# Substitutions in a minibinder against Replication factor A protein 3

Target, Replication factor A protein 3 from Sordariomyceta: MAEQMSTPRITAPYLDNFVGRVIMLVGKVTQLRGDQATLDSDGTVTVLLNRDAHLANGNSVQVIGKVNPDLTIKVLTSRDLGNSVDFGLYSSVVEATHRHSSIFVGN

Starting binder, 81 residues: QNLMADILEQLLQFAIKGKSKTDEELVVEVIELVYVGILKNKKKTKKEKKEFKKEFKKIVEKYRKEMSKDLLIMIEEVMKQ

Computed backbone of the complex, before any changes:
């Protein structure tokens, strides 16, 4: 029941498949501009920030947010992860979970 | 900064909810990918790797009573690395 609506972890190439869903994404902040940021997460992602979000250019961040039809993410919460995140490992985890999407994603 | 510990805890909780032995085995494969990946990270010191192993062991103990015997055996095999 409620478990079918889990919050999957993704990277940018998966955005098309998750429009309208709440997801987790880790990426490196490459640009901060007003109420928006650009992240690198196996591709470019634009995230729409709320007033509570505090991102640091050059750091990695975990965002939880809803994917818009234009493939931006409306951030609900964010967590600064500093500059030592192993993105390659994160990306491998994401790929592994989506290889078995019936188990991890709840399709 | 414990992204990978959070991921491992989430995966362990997910394995506990597994509906079949096959599901548990697949989730453990991802757990092992994370665990080994952290231990292979050349940017982490020997002390940091030891602290990670202790942290994961604490997470496993937190959920021990909820694990099937088969799941616990598989997790303990991962931790031997």
């Amino acid at each position: 029941m409620a478990e079918q609506m889990s919050t999957p972890r993704i990277t940018a190439p998966y955005l098309d498949n998750f429009v309208g869903r709440v997801i987790m994404l880790v990426g490196k902040v490459t640009q901060l501009r007003g109420d928006q940021a650009t992240l690198d997460s196996d591709g470019t992602v634009t995230v729409l920030l709320n007033r509570d979000a505090h991102l640091a250019n050059g750091n990695s961040v975990q965002v939880i947010g809803k994917v818009n039809p234009d493939l931006t993410i409306k951030v609900l919460t964010s967590r600064d992860l500093g500059n030592s995140v192993d993105f390659g490992l994160y990306s491998s985890v994401v790929e592994a979970t989506h290889r078995h999407s019936s188990i991890f994603v709840g399709n | 900064q414990n992204l990978m510990a959070d991921i491992l805890e989430q995966l362990l909780q997910f394995a506990i909810k597994g509906k079949s032995k096959t599901d548990e085995e697949l989730v453990v494969e991802v757990i092992e990918l994370v665990y080994v990946g952290i231990l292979k990270n050349k940017k982490k010191t020997k002390k940091e790797k030891k602290e990670f192993k202790k942290e994961f062991k604490k997470i496993v103990e937190k959920y021990r009573k909820e694990m099937s015997k088969d799941l616990l055996i598989m997790i303990e095999e991962v931790m031997k690395q």

The target site combines a helical surface (Leu89, Tyr90, Ser92, Val93, Ala96, Ile103, Phe104), strand residues (Val26, Arg79, Leu81) and loop residues (Arg9, Asp86, His100). The binder meets it with helices 1 and 2. All structures and effects on binding are computed estimates, not measurements.

Each mutant is made from and compared with the baseline, the best design so far. Substitutions are always in the binder.

## 1. M4I, F14K and V30I

Together, M4I, F14K and V30I severely compromise predicted affinity. In the baseline, Met4 rests on target Leu89 and Tyr90, Phe14 on target Ile103 and Phe104, and Val30 on target Ala96 and Phe104. The mutant cannot be placed reliably. Lysine's charge may suit this nonpolar patch poorly, but its effect is not isolated.

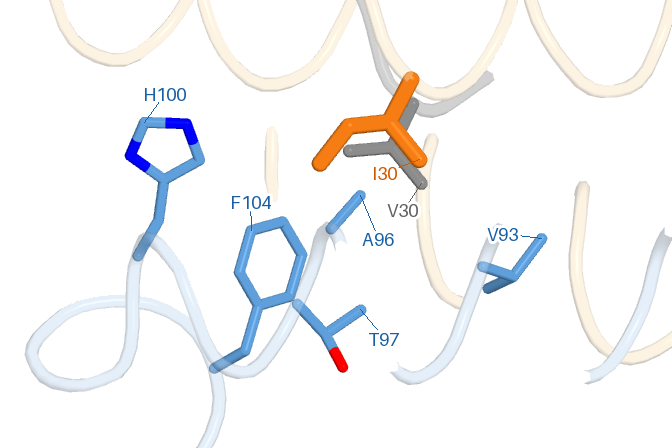
V30I near target Ala96 and Phe104, with the old side chain gray, the new one orange and target residues blue. Here and below, any dashes link polar atoms that lie close in one sampled model; some don't hold up in repeat predictions, and the text doesn't count them.

## 2. I7Q

Next to the baseline, the I7Q mutant is predicted to bind far worse. Ile7, in helix 1, lies against target Arg9. No dependable binding mode emerges with glutamine, which suggests that this position needs a nonpolar side chain.

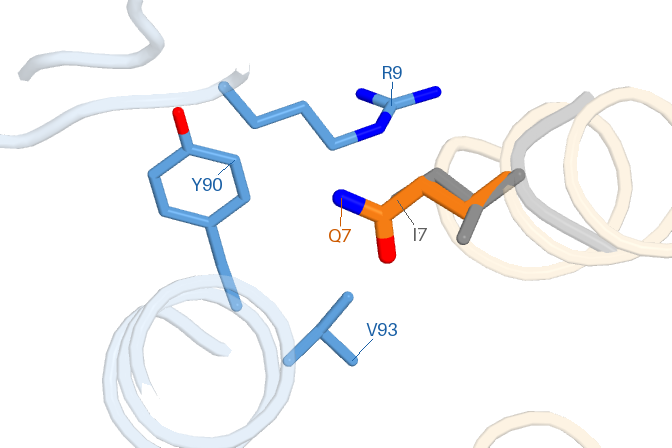
I7Q beside target Arg9, Tyr90 and Val93.

## 3. I38R

If I38R is applied, binding is expected to drop sharply. Ile38, in helix 2, only grazes target Leu89, and the mutant's placement is uncertain. So light a contact does not explain the loss, though a long, charged side chain may be hard to accommodate here.

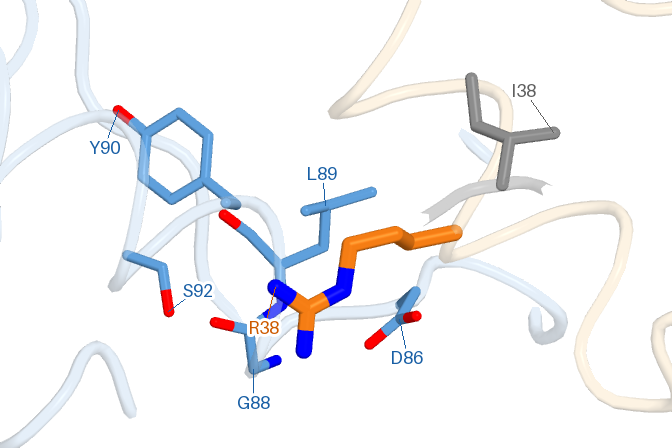
I38R laid onto the earlier design's pose, near target Asp86, Leu89 and Ser92.

## 4. L33Y

The computed verdict on L33Y is strongly detrimental. Leu33, in helix 2, sits against target Ser92, and tyrosine keeps that contact while adding a hydrogen bond. Binder Ile7 and Ile38 gain packing on target Tyr90 and Leu89 respectively, but binder Phe14 loses target Ile103. The bulky ring may alter how the helices seat.

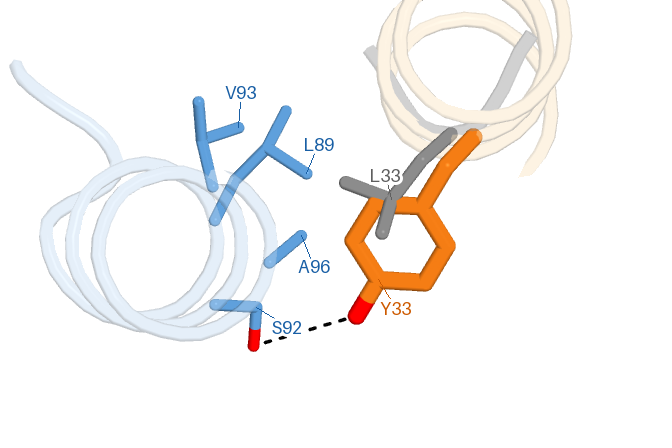
L33Y with target Leu89, Ser92, Val93 and Ala96.

## 5. F14L and L33F

The F14L and L33F pair greatly weakens predicted affinity. In the baseline, Phe14 covers target Ile103 and Phe104, and Leu33 meets target Ser92. The mutant gives no trustworthy complex. A ring at position 33 again accompanies a loss, although removing the ring at 14 could also contribute.

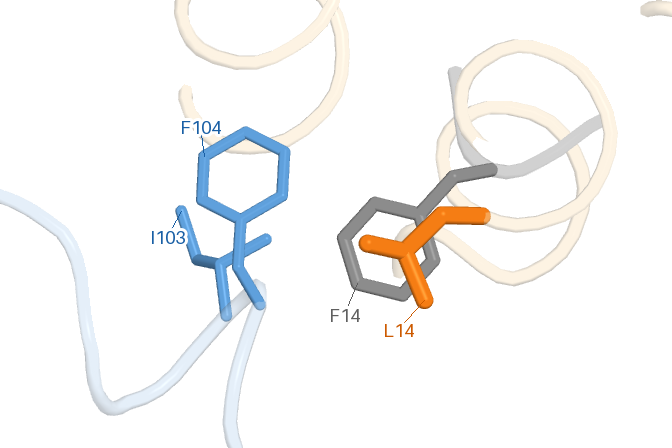
F14L beside target Ile103 and Phe104.

## 6. Q1S, F14M and V27W

Compared with the baseline, the Q1S, F14M and V27W mutant is modelled to bind worse. Position 1 makes no stable contact in either form. Trp27 adds target Ile103 to valine's contact with target Phe104, while Met14 keeps only the latter. Binder Leu26 loses target Ile103 and binder Val30 loses target Phe104, so tryptophan may be crowding its neighbours.

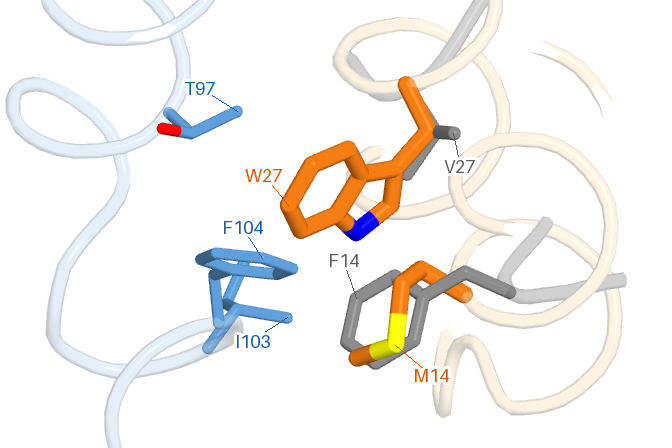
F14M and V27W with target Thr97, Ile103 and Phe104.

## 7. Q10Y, L11V and K17R

With Q10Y, L11V and K17R in helix 1, predicted binding goes down. Tyr10 trades glutamine's hydrogen bond to target Arg9 for one to the target Thr7 backbone, and lies against target Arg9 and Met24. Val11 retains target Phe104, and position 17 still has no lasting partner. Packing also grows elsewhere, so the lost Arg9 bond is only a possible cause.

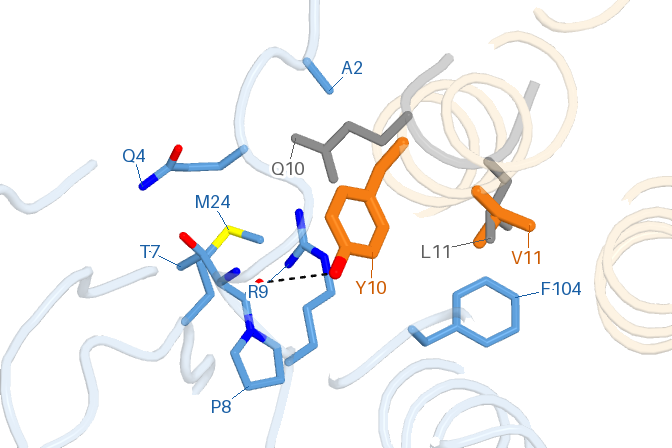
Q10Y and L11V near target Thr7, Arg9, Met24 and Phe104.

## 8. K17M, V27L and N41I

The prediction for K17M, V27L and N41I is highly unfavorable. In the baseline, Lys17 has no steady partner, Val27 contacts target Phe104, and loop residue Asn41 brushes target Asp86. The mutant's orientation is unresolved, so contacts cannot identify the cause.

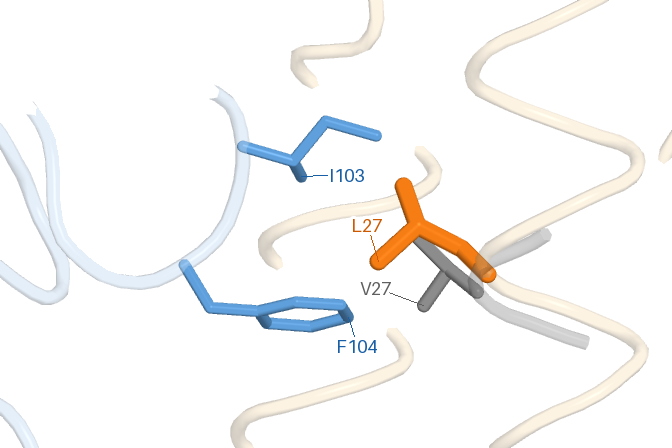
V27L beside target Ile103 and Phe104.

## 9. L33M

The L33M substitution boosts predicted affinity. Methionine keeps leucine's contact with target Ser92 and extends to target Val93, which binder Ile7 now also reaches. A flexible, unbranched chain plausibly follows this helical surface more easily than a rigid ring. L33M enters the baseline.

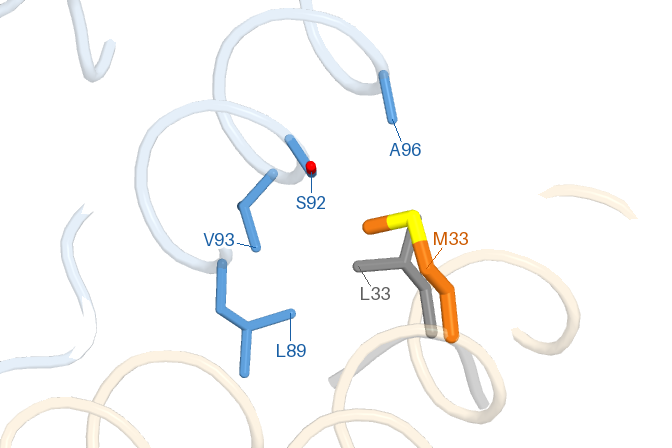
L33M with target Leu89, Ser92, Val93 and Ala96.

## 10. L3I, D6E and Q10M

Against the new baseline, the L3I, D6E and Q10M mutant is expected to bind far worse. Ile3 keeps target Leu81 but loses target Val26, while Glu6 preserves the salt bridge to target Arg79. Met10 gives up the hydrogen bond to target Arg9, and the binder Gln1 backbone loses its bond to target Arg79. Any of these losses could matter.

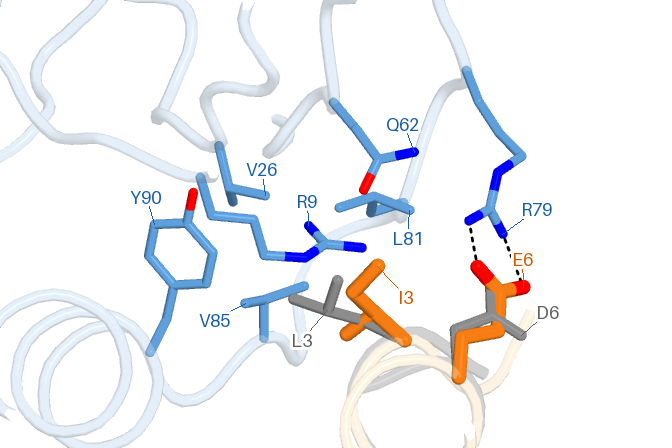
L3I and D6E near target Val26, Arg79 and Leu81.

## 11. M4H, I7W and Q10W

If M4H, I7W and Q10W are applied, modelled binding falls steeply. His4 loses methionine's packing and merely skims target Leu89. Trp7 adds target Tyr90 and Val94, and Trp10 hydrogen-bonds to the backbone of target Gln4 instead of to target Arg9. The binder shifts, and its Leu3 leaves target Val26, suggesting that the large rings gain contacts at the expense of overall fit.

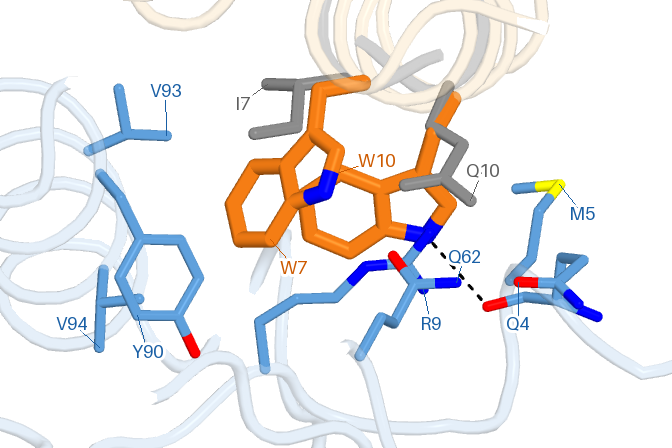
I7W and Q10W with target Gln4, Arg9, Tyr90 and Val94.

## 12. L26I and V34L

The computed verdict on L26I and V34L, both in helix 2, is beneficial. Ile26 contacts target His100 and Ile103 as leucine does. Val34 scarcely reaches target Leu89 and Val93, whereas the longer leucine packs against both. Binder Met4 gains target Asp86, and binder Ile7 exchanges target Val93 for Tyr90. Filling space at position 34 is a plausible but unisolated cause, and both substitutions carry forward.

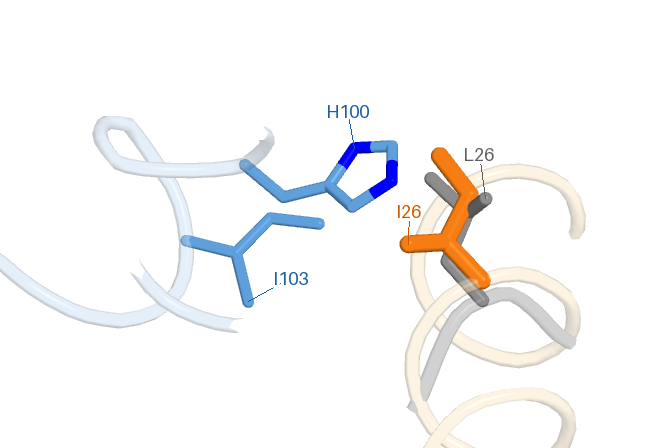
L26I beside target His100 and Ile103.

## 13. L3F and I7E

The L3F and I7E pair badly compromises predicted affinity. In the baseline, Leu3 sits on target Val26 and Leu81, and Ile7 on target Arg9 and Tyr90. Neither replacement holds a contact, despite glutamate's potential to pair with arginine. The binder moves, and its Met4 and Val30 lose packing. This fits a nonpolar preference at position 7, though bulk at 3 may contribute.

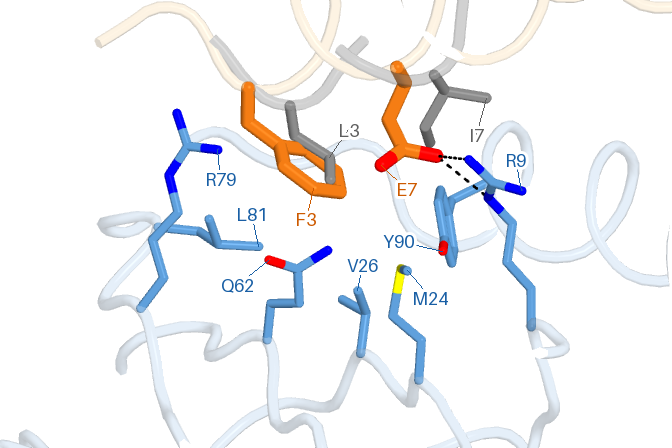
L3F and I7E near target Arg9, Val26, Leu81 and Tyr90.

## 14. Q1S

Next to the baseline, the Q1S mutant is predicted to bind about equally well. The terminal glutamine brushes target Arg79, and serine lightly touches target Arg79, Asp80 and Leu81. Such glancing contacts probably contribute little. The baseline keeps Gln1.

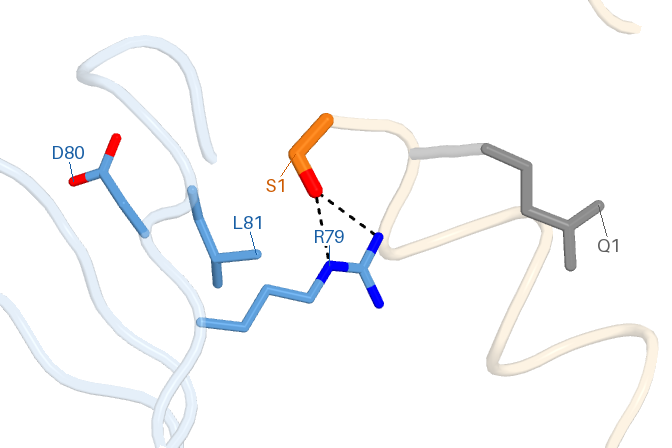
Q1S near target Arg79, Asp80 and Leu81, with the old binder laid onto the new pose.

## 15. V30Y

With V30Y, binding is expected to go down substantially. Tyrosine retains valine's contacts with target Ala96 and Phe104, lies against target His100, and hydrogen-bonds to target Arg99 and His100. These gains do not explain the outcome; the ring may simply be too large for this part of helix 2.

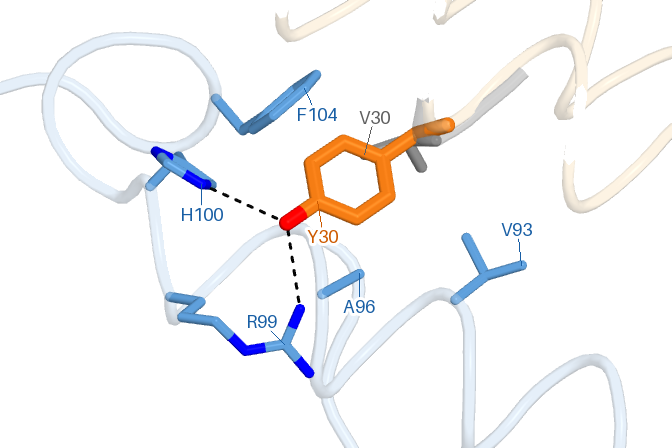
V30Y with target Ala96, Arg99, His100 and Phe104.

## 16. L3A and I38T

The prediction for L3A and I38T is strongly detrimental. Ala3 still meets target Leu81 but falls short of target Val26, while Thr38, like isoleucine, only grazes target Leu89. Lost packing on the target's strands is a likely factor, though added polarity at 38 cannot be excluded.

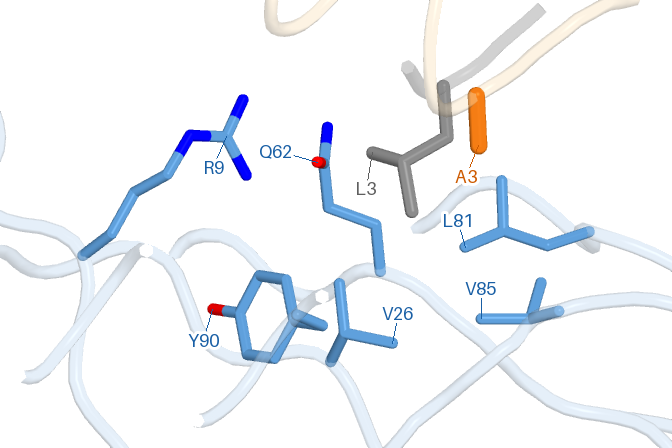
L3A near target Val26, Leu81 and Tyr90.

## 17. N2D and L11H

Together, N2D and L11H reduce predicted affinity. Position 2 stays in marginal contact with target Arg79, and His11 keeps leucine's contact with target Phe104. Binder Phe14 gains target Gln4 and Met5, but binder Val30 loses target Ala96. The more polar histidine may be a poorer partner for the aromatic patch.

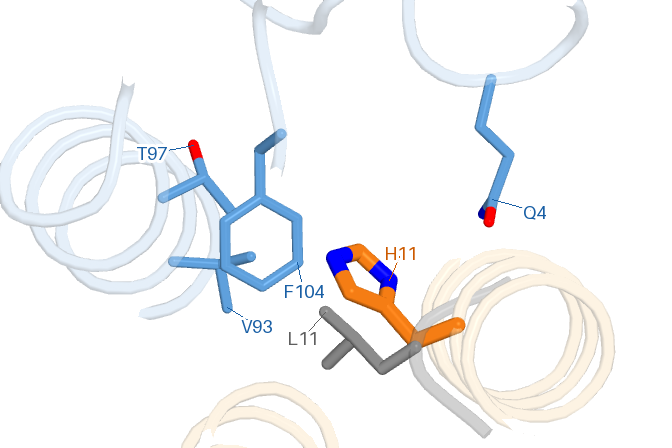
L11H with target Gln4, Val93, Thr97 and Phe104.

## 18. Q1S, M33L and I38V

Relative to the baseline, the Q1S, M33L and I38V mutant is modelled to bind better. Ser1 and Val38 remain at the fringes of target Arg79 and Leu89 respectively. The restored Leu33 holds target Val93 but lacks methionine's contact with target Ser92. The contacts do not account for the gain. Q1S alone is about neutral, which points toward helix 2 or a combined effect. All three substitutions join the baseline.

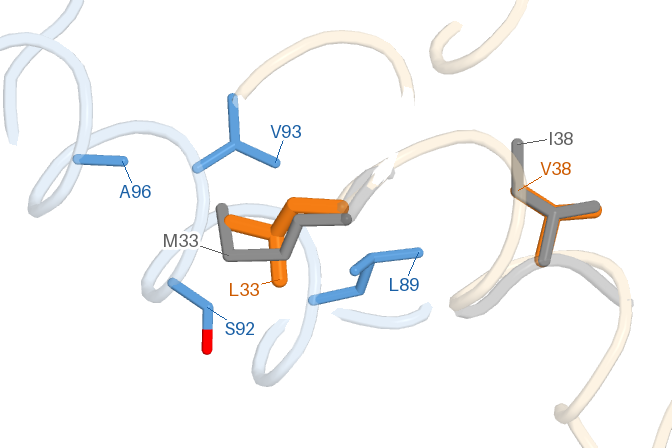
M33L and I38V near target Leu89, Ser92 and Val93.

## 19. Q10E, F14Y and L34K

If Q10E, F14Y and L34K are applied, predicted binding drops sharply. Glu10 turns the hydrogen bond with target Arg9 into a salt bridge. Tyr14 bonds to the target Phe104 backbone but loses target Ile103, and Lys34 keeps target Val93 but loses target Leu89. Binder Met4 and Leu33 also release target Tyr90 and Val93 respectively. The polar gains apparently fail to offset the lost packing.

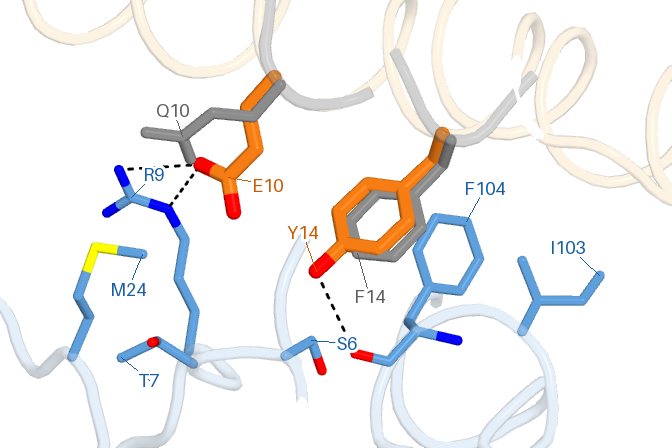
F14Y and Q10E with target Arg9, Ile103 and Phe104.

## The best design and the target's preferences

Mutant 18 ranks highest and is predicted to bind far better than the starting design, from which it differs by Q1S, L26I, V34L and I38V.

Its sequence: SNLMADILEQLLQFAIKGKSKTDEEIVVEVIELLYVGVLKNKKKTKKEKKEFKKEFKKIVEKYRKEMSKDLLIMIEEVMKQ

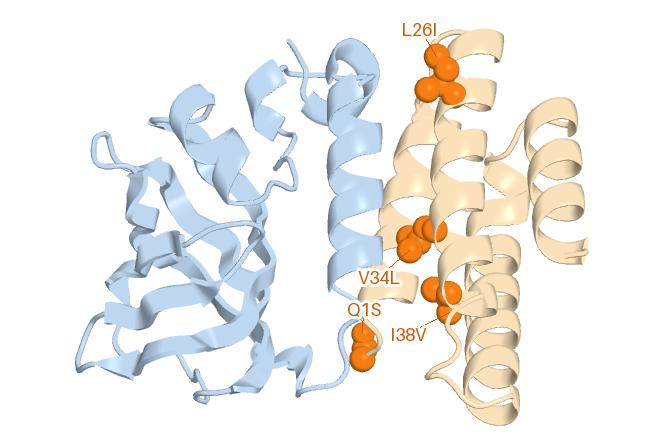
The final complex, with the target pale blue, the binder pale orange and side chains that differ from the start as orange spheres.

The predictions favor a mostly nonpolar face spread across two helices. On helix 1, Leu3 covers target Val26 and Leu81, Met4 lies on target Asp86, Leu89 and Tyr90, and Ile7 meets target Arg9 and Tyr90. Binder Leu11, Phe14, Val27 and Val30 surround target Phe104, while binder Phe14, Asp23 and Ile26 engage target Ile103. Leucines at binder positions 33 and 34 share target Val93, with the latter also reaching target Leu89. Methionine suits position 33 too, depending on its neighbours.

Polar contacts complete the modelled interface: binder Asp6 forms a salt bridge with target Arg79, and binder Gln10 and Asn41 hydrogen-bond to target Arg9 and Asp86 respectively.

The clearest things to avoid, from single substitutions, are glutamine at 7, arginine at 38 and tyrosine at 30 or 33. Combined mutants argue more tentatively for keeping Leu3, Gln10, Leu11 and Phe14 in the binder. Overall, the predictions favor closely fitting hydrophobic side chains over bulkier ones that add hydrogen bonds.